Researcher: How can a nanobody grip a site where oily side chains lie among charged ones and exposed loop backbone? The target is a DUF7793 domain-containing protein from a Bacteroidota bacterium.

Target: MEIKQHKVQIKHSEIFLDEEGILWLVPDADADIDLEEVKACYDTYEKMGFNKDNKVLQIIDIKGSASLTKEARDFAVANGSKFFLASAVISNNLSVRLIVNFFNLFYKSQPVPFKMFDSEENAKKWLRKFLQ

Starting nanobody: QVQLAETGGGLVQPGGARTLSCAASESIESLFAMGWYRQAPGKPRELVAEIWQSGDINYGDSLKGRFTISRDNAANTVNLQMNNLAPEDTALYYCNAVYYTNHKAKNYWGQGTQVTVSS

Computed backbone of the complex, before any changes:
Amino acid sequence: MEIKQHKVQIKHSEIFLDEEGILWLVPDADADIDLEEVKACYDTYEKMGFNKDNKVLQIIDIKGSASLTKEARDFAVANGSKFFLASAVISNNLSVRLIVNFFNLFYKSQPVPFKMFDSEENAKKWLRKFLQ
Amino acid sequence: QVQLAETGGGLVQPGGARTLSCAASESIESLFAMGWYRQAPGKPRELVAEIWQSGDINYGDSLKGRFTISRDNAANTVNLQMNNLAPEDTALYYCNAVYYTNHKAKNYWGQGTQVTVSS
Repeated sequence: MEIKQHKVQIKHSEIFLDEEGILWLVPDADADIDLEEVKACYDTYEKMGFNKDNKVLQIIDIKGSASLTKEARDFAVANGSKFFLASAVISNNLSVRLIVNFFNLFYKSQPVPFKMFDSEENAKKWLRKFLQ
Repeated sequence: QVQLAETGGGLVQPGGARTLSCAASESIESLFAMGWYRQAPGKPRELVAEIWQSGDINYGDSLKGRFTISRDNAANTVNLQMNNLAPEDTALYYCNAVYYTNHKAKNYWGQGTQVTVSS
């Protein structure tokens, strides 16, 4: 059985740390994620003790066609490097793939490596490359 | 190497109270998190309560108010006060301490202490 350590429920998202030390963000299926939700998530990461000197690998597990407002997306891009060494999205949804592709095209210079995968295994294999 | 020792388990009447204590063999002031998880037979291990390095407290679902966690840095202990216990609280309670360095978690677990609430 998988243990969800340090689990926190935000209004539309679940956050936890797995046994390897990877931080999971799991939006509710088909959730519309706004700026308030993203800020609450980021406040949680800070309270857990993550920062520029103590970064974490992230998985975002999207179980449907979750969406982000422009303001939420802009905030995440501007602030993600404070917390994340790299971030992987898990989804097999076409609309999520299109969003991730557009994100990578428009935000090429953002410093956090960001990539989509169709499985947890492949996401973790890629994430581990950043541990050197 | 950190060792954790749980005490305080046992048989409790419904509506009763118990305090669990966890003593660590090393200083707990710099831990990422320390607290309690529980596992009932046939169920996954779940968070009960924990204290983060910041001092913020994170409680498991529907346990805030009935359960209270506290930390004593001088004694290197974390204590869980459990009130108004019910049969569904019957479980093996594990102390957990976590260090987070080099982008990885290092977990230490106690052997667990059984709390049984009679029906």

Modeller: It has to cover the oily patches while giving buried polar groups hydrogen-bond partners. The structures and binding effects here, however plausible, are computed rather than measured. Numbering is sequential along each chain, not an antibody scheme. Each trial modifies the parent sequence, meaning the best design so far.

Researcher: What's the binding outcome of Glu29Ser/Tyr100Arg/His103Tyr?

Modeller: A predicted improvement, making this the parent sequence. In CDR3, Tyr100 lay against target Leu17, Gly21, Phe50, Asn54 and Val56. Arg100 retains the Phe50 contact and a hydrogen bond to Gly21's backbone, adding another to Lys55's backbone. Tyr103 loses histidine's bond to that backbone but still covers target Lys55, Leu85 and Leu131. Position 29 in CDR1 makes no lasting contact either way. No single mutation can take the credit.

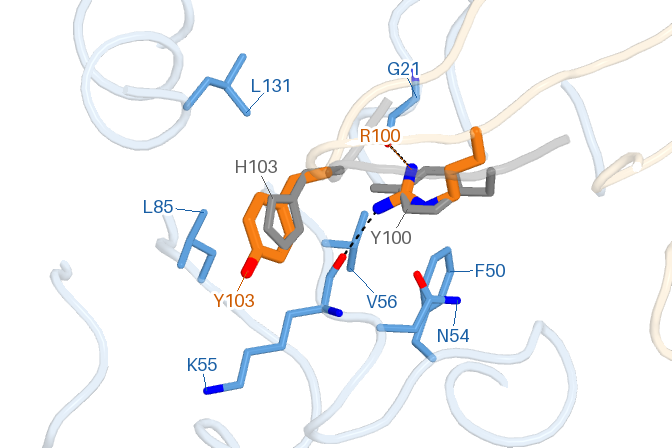
Tyr100Arg/His103Tyr, with old side chains gray, new ones orange, and target residues, including Gly21, Phe50 and Lys55, blue. Each close-up shows one of several predicted models, with close polar atoms joined by dashes; a bond that most other predictions lack is treated as absent in the text.

Researcher: Does Ile57Thr damage binding?

Modeller: It doesn't; predicted binding is about level, and the parent sequence stays. Neither side chain at this CDR2 position steadily touches the target, though other contacts shift.

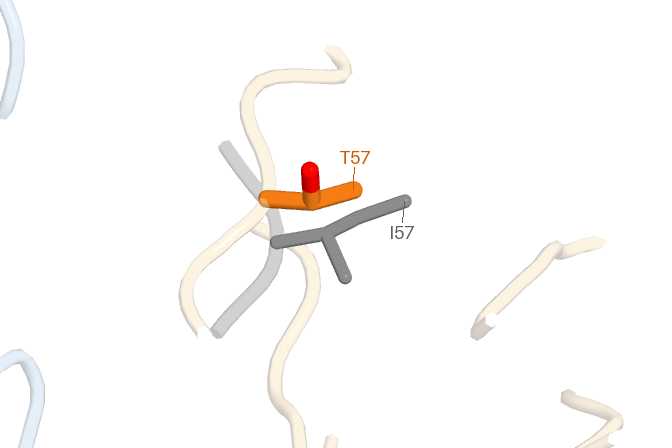
Ile57Thr, with no target residue near enough to draw.

Researcher: Briefly: Asp56Glu/Arg100Tyr/Asn102Trp and binding?

Modeller: Predicted to impair it severely, leaving no reliable pose. CDR2's Asp56 hydrogen-bonded to target His6, Arg100 held the target's backbone, and Asn102 grazed its Leu131. A longer acid or bulky tryptophan might not fit, but the causes can't be separated.

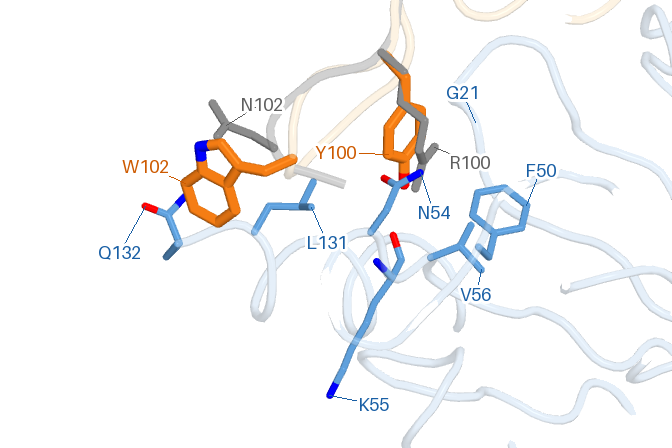
Arg100Tyr/Asn102Trp overlaid on the parent's pose, near target Gly21, Phe50 and Leu131.

Researcher: Would Phe32Asp/Ser54Asp/Ala105Thr make binding worse or better?

Modeller: Far worse, with no convincing complex predicted. CDR1's Phe32 rested on target Phe50, Ser54 brushed target Lys47, and Ala105 paired backbone to backbone with target Glu20. Putting a charge against an aromatic ring is one plausible cost.

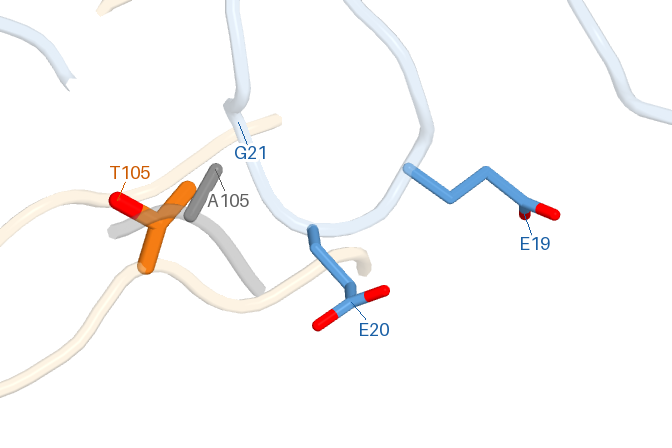
Ala105Thr overlaid on the parent's pose, beside target Glu19, Glu20 and Gly21.

Researcher: What comes of Trp52Thr/Asp56Trp/Arg100Leu?

Modeller: A large predicted reduction, with no settled placement. CDR2's Trp52 covered target Gln5, His6 and Leu17. Threonine offers much less surface, while Trp56 and Leu100 remove the polar groups that bonded to target His6, Gly21 and Lys55. Any of these could matter.

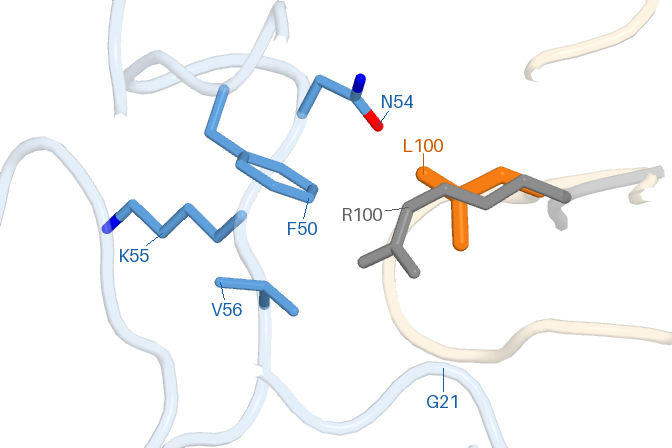
Arg100Leu near target Gly21, Phe50 and Lys55.

Researcher: Assess whether Phe32Val/Asn102His/Tyr103Asn damages binding.

Modeller: It does; predicted binding suffers greatly and the pose becomes uncertain. Phe32's ring met target Phe50, and Tyr103's met target Lys55, Leu85 and Leu131. Smaller replacements may leave both patches uncovered, though a part for His102 can't be excluded.

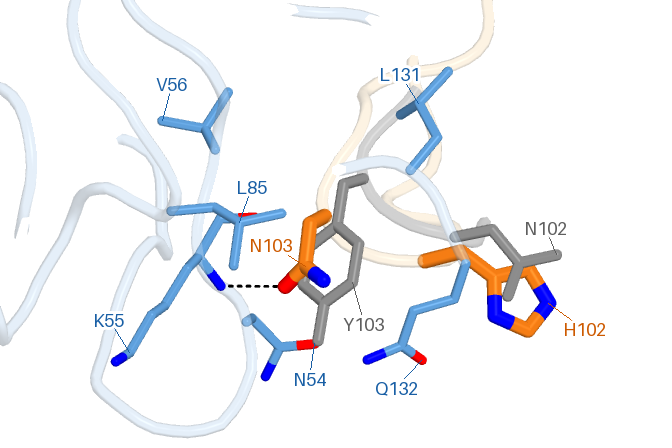
Asn102His/Tyr103Asn near target Lys55, Leu85 and Leu131.

Researcher: Phe32Lys/Glu50Leu/Asn107Ile and binding?

Modeller: Heavily impaired in the prediction, without a dependable pose. CDR2's Glu50 bonded to target His6's backbone, and CDR3's Asn107 to target Gln5 and Glu19's backbone. Oily side chains can't make those bonds, and Lys32 brings charge toward target Phe50. Their individual effects remain unknown.

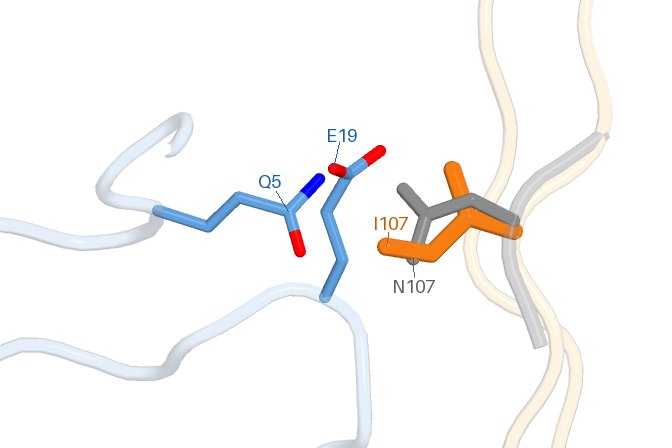
Asn107Ile overlaid on the parent's pose, beside target Gln5 and Glu19.

Researcher: Hypothetically, would Arg100Ile make it worse or better?

Modeller: Much worse, by prediction, and no credible pose emerges. Isoleucine might suit target Phe50, but its side chain can't reproduce arginine's hydrogen bonds to the Gly21 and Lys55 backbone. Oiliness alone seems insufficient.

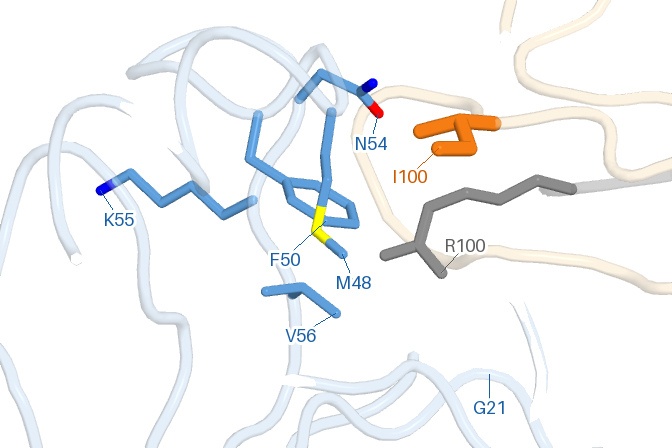
Arg100Ile near target Gly21, Met48, Phe50 and Lys55.

Researcher: What's the outcome of Trp52Thr alone?

Modeller: A steep predicted reduction, with no trustworthy placement. A small polar side chain probably can't fill the space tryptophan occupied against target Gln5, His6 and Leu17.

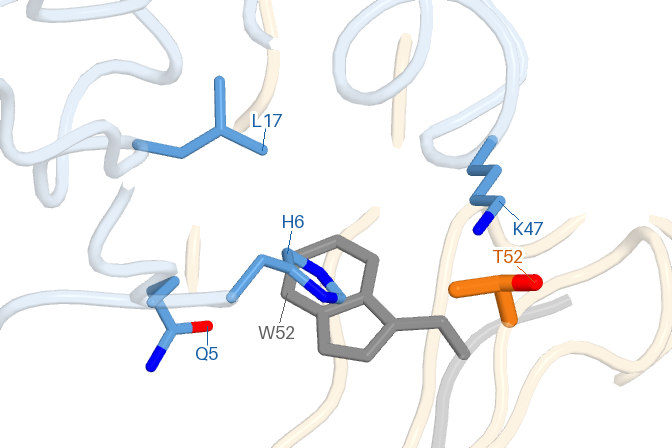
Trp52Thr near target Gln5, His6, Leu17 and Lys47.

Researcher: Does Arg100Lys damage binding?

Modeller: It does, severely, in the model, and the pose is unresolved. Positive charge is retained, so shape may matter more. Arginine and the original tyrosine both offer a flat group and a hydrogen-bond donor, and both reached target Phe50 and Gly21's backbone. Lysine has no flat group.

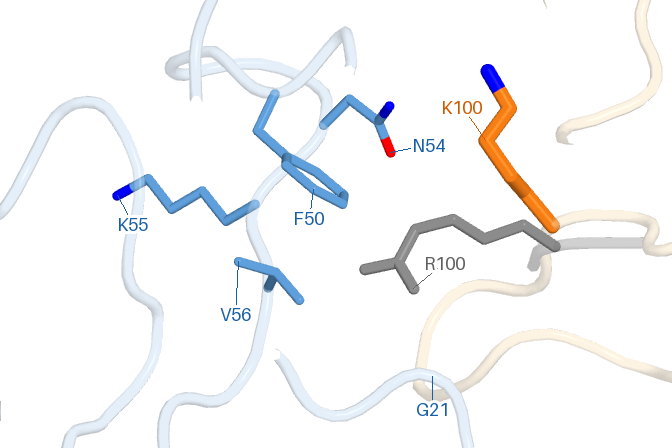
Arg100Lys overlaid on the parent's pose, near target Gly21, Phe50 and Lys55.

Researcher: Briefly: Trp52Phe and binding?

Modeller: Predicted to improve it, so this becomes the parent sequence. Phe52 sits against target His6 and Met48, giving up tryptophan's contacts with Gln5 and Leu17. Binder Phe32 regains His6 and Met48, and framework Tyr37 regains Gln5, although Glu50 loses its bond to His6's backbone. The smaller ring may let its neighbours settle while supplying surface that threonine lacks.

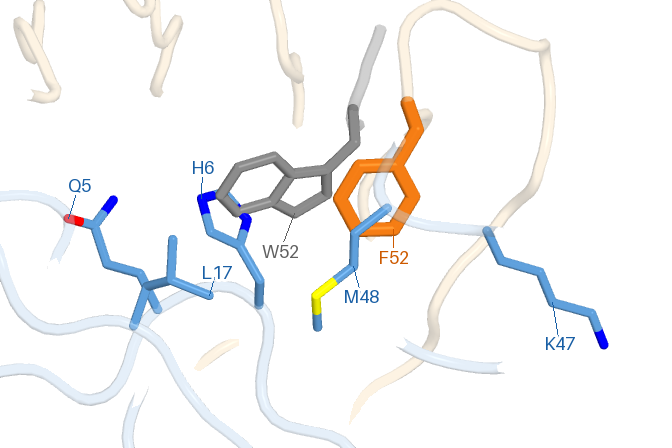
Trp52Phe near target Gln5, His6, Leu17 and Met48.

Researcher: Would Val98Gly be worse or better?

Modeller: Far worse, with no firm pose predicted. Val98 only skims target Gln5 and His6, so contacts don't explain this. Glycine may loosen CDR3 or leave a cavity.

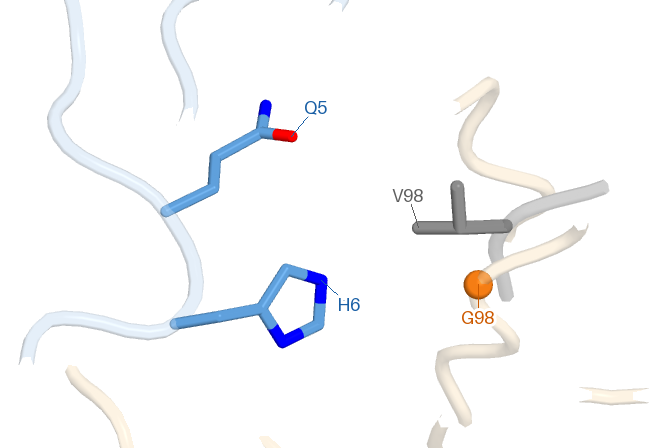
Val98Gly beside target Gln5 and His6.

Researcher: What's the binding outcome of Glu50Gln?

Modeller: A major predicted reduction, leaving the placement in doubt. Glu50 lies against target His6 and hydrogen-bonds to it. Glutamine is similar in size but neutral, with a donor replacing one acceptor oxygen, suggesting that the carboxylate itself matters.

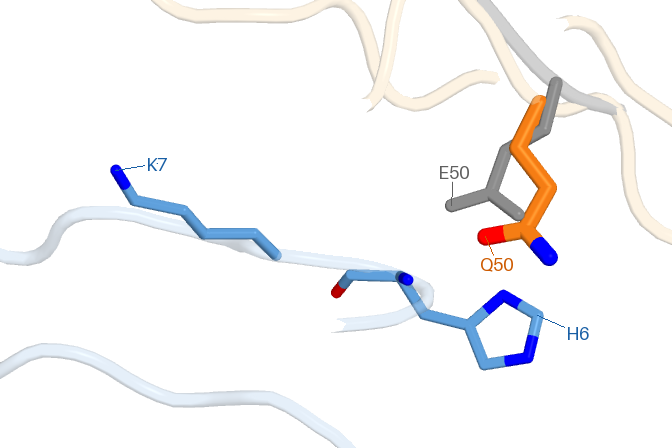
Glu50Gln overlaid on the parent's pose, beside target His6 and Lys7.

Researcher: Assess whether Tyr103Glu damages binding.

Modeller: It does; predicted binding falls sharply. Glu103 still touches target Leu85 but loses Lys55 and Leu131. Despite lysine's charge, this patch seems to prefer a ring, such as tyrosine or the original histidine, across its hydrocarbon surface.

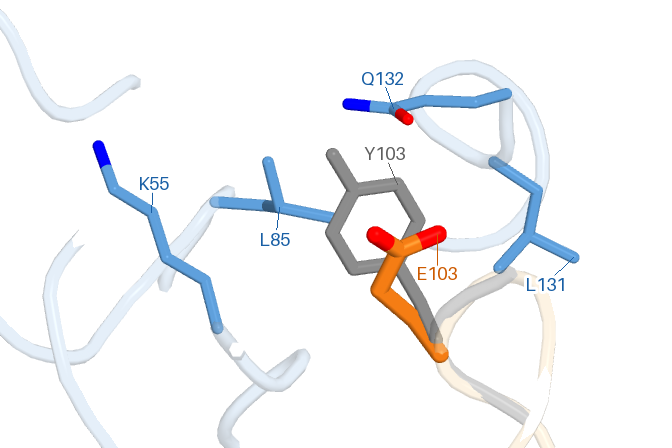
Tyr103Glu near target Lys55, Leu85 and Leu131.

Researcher: Ile57Thr on the current parent sequence, and binding?

Modeller: Predicted to improve it, and the mutation is kept. Ile57 had no steady contact, whereas Thr57 hydrogen-bonds through its own backbone to target Lys47. The side chain's role is therefore probably indirect. This mutation was neutral alongside Trp52, so its benefit may depend on Phe52.

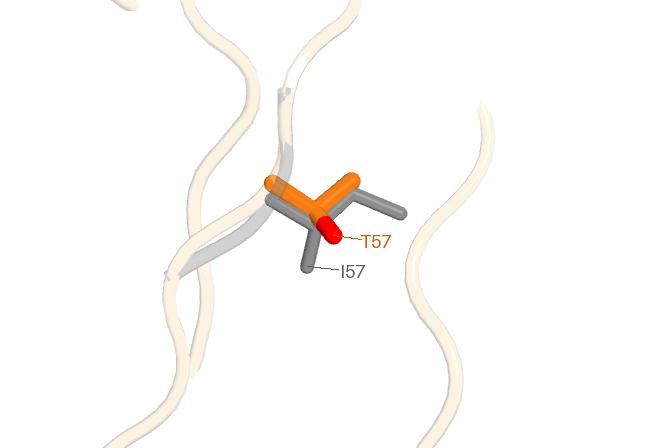
Ile57Thr, with no target residue within drawing range.

Researcher: Would Asn107Asp make binding worse or better?

Modeller: Much worse, with no reliable complex predicted. Asn107 bonded to target Gln5 and Glu19's backbone. Aspartate lacks the amide donor and brings negative charge near target Glu19 and Glu20, either of which could hurt.

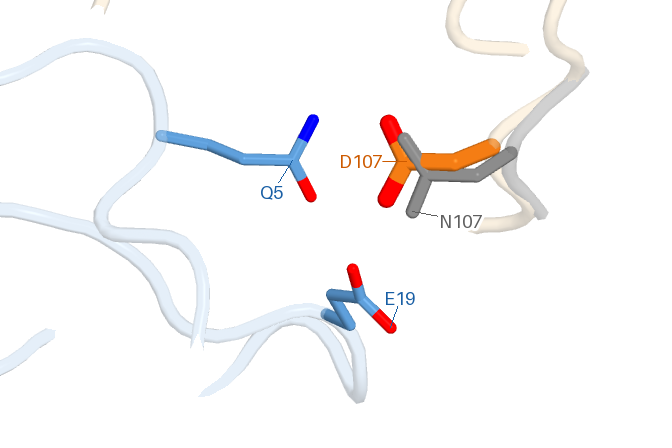
Asn107Asp overlaid on the parent's pose, beside target Gln5 and Glu19.

Researcher: What comes of Lys104Arg/Ala105Leu/Asn107Asp?

Modeller: A large predicted reduction. Lys104 rested on target Leu131, which Arg104 only grazes. Leu105 reaches target Leu17 and Gly21 but loses the backbone pairing with Glu20. Asp107 keeps the bond to target Gln5 but not Glu19. Despite some new contacts elsewhere, framework Tyr37 and Arg45 also leave target Ile3. Asp107 was harmful alone, so the other mutations can't be judged separately.

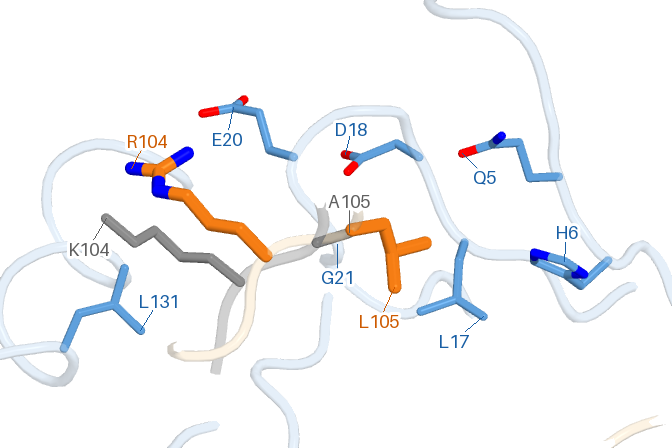
Lys104Arg/Ala105Leu near target Leu17, Glu20, Gly21 and Leu131.

Researcher: Which design is best overall?

Modeller: The one carrying Glu29Ser/Trp52Phe/Ile57Thr/Tyr100Arg/His103Tyr. It has a confidently modelled interface and is predicted to bind far better than the start.

Final nanobody: QVQLAETGGGLVQPGGARTLSCAASESISSLFAMGWYRQAPGKPRELVAEIFQSGDTNYGDSLKGRFTISRDNAANTVNLQMNNLAPEDTALYYCNAVYRTNYKAKNYWGQGTQVTVSS

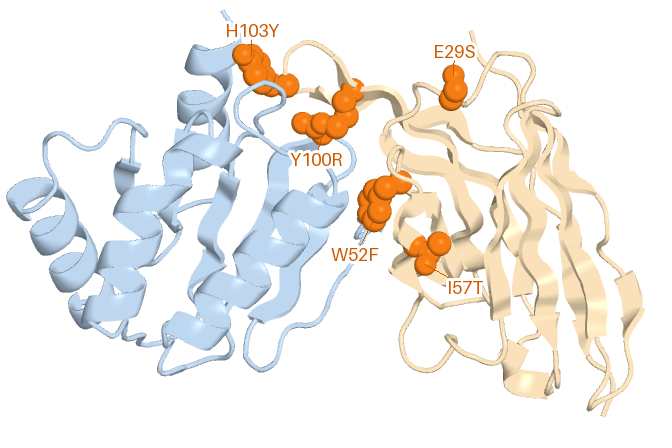
The final complex, target pale blue and binder pale orange, with side chains that differ from the start as orange spheres.

Researcher: What does this target want from a binder?

Modeller: The predictions favor rings on its hydrophobic patches: binder Phe52 on target His6 and Met48, Tyr103 across Lys55, Leu85 and Leu131, and probably Phe32 on Phe50, though position 32 never changed alone. They favor specific polar partners too: Glu50 for target His6, Arg100 for Gly21's backbone, and Asn107 for Gln5 and Glu19's backbone. Val98 and Thr57 seem to help indirectly.

The framework also contributes, with Tyr37, Arg45 and Trp109 against target Ile3, and Asp61 forming a salt bridge with target Lys7. The predictions argue against threonine at binder position 52, glycine at 98, isoleucine at 100 and acids at 103 or 107. Even the conservative-looking Glu50Gln and Arg100Lys are strongly disfavored.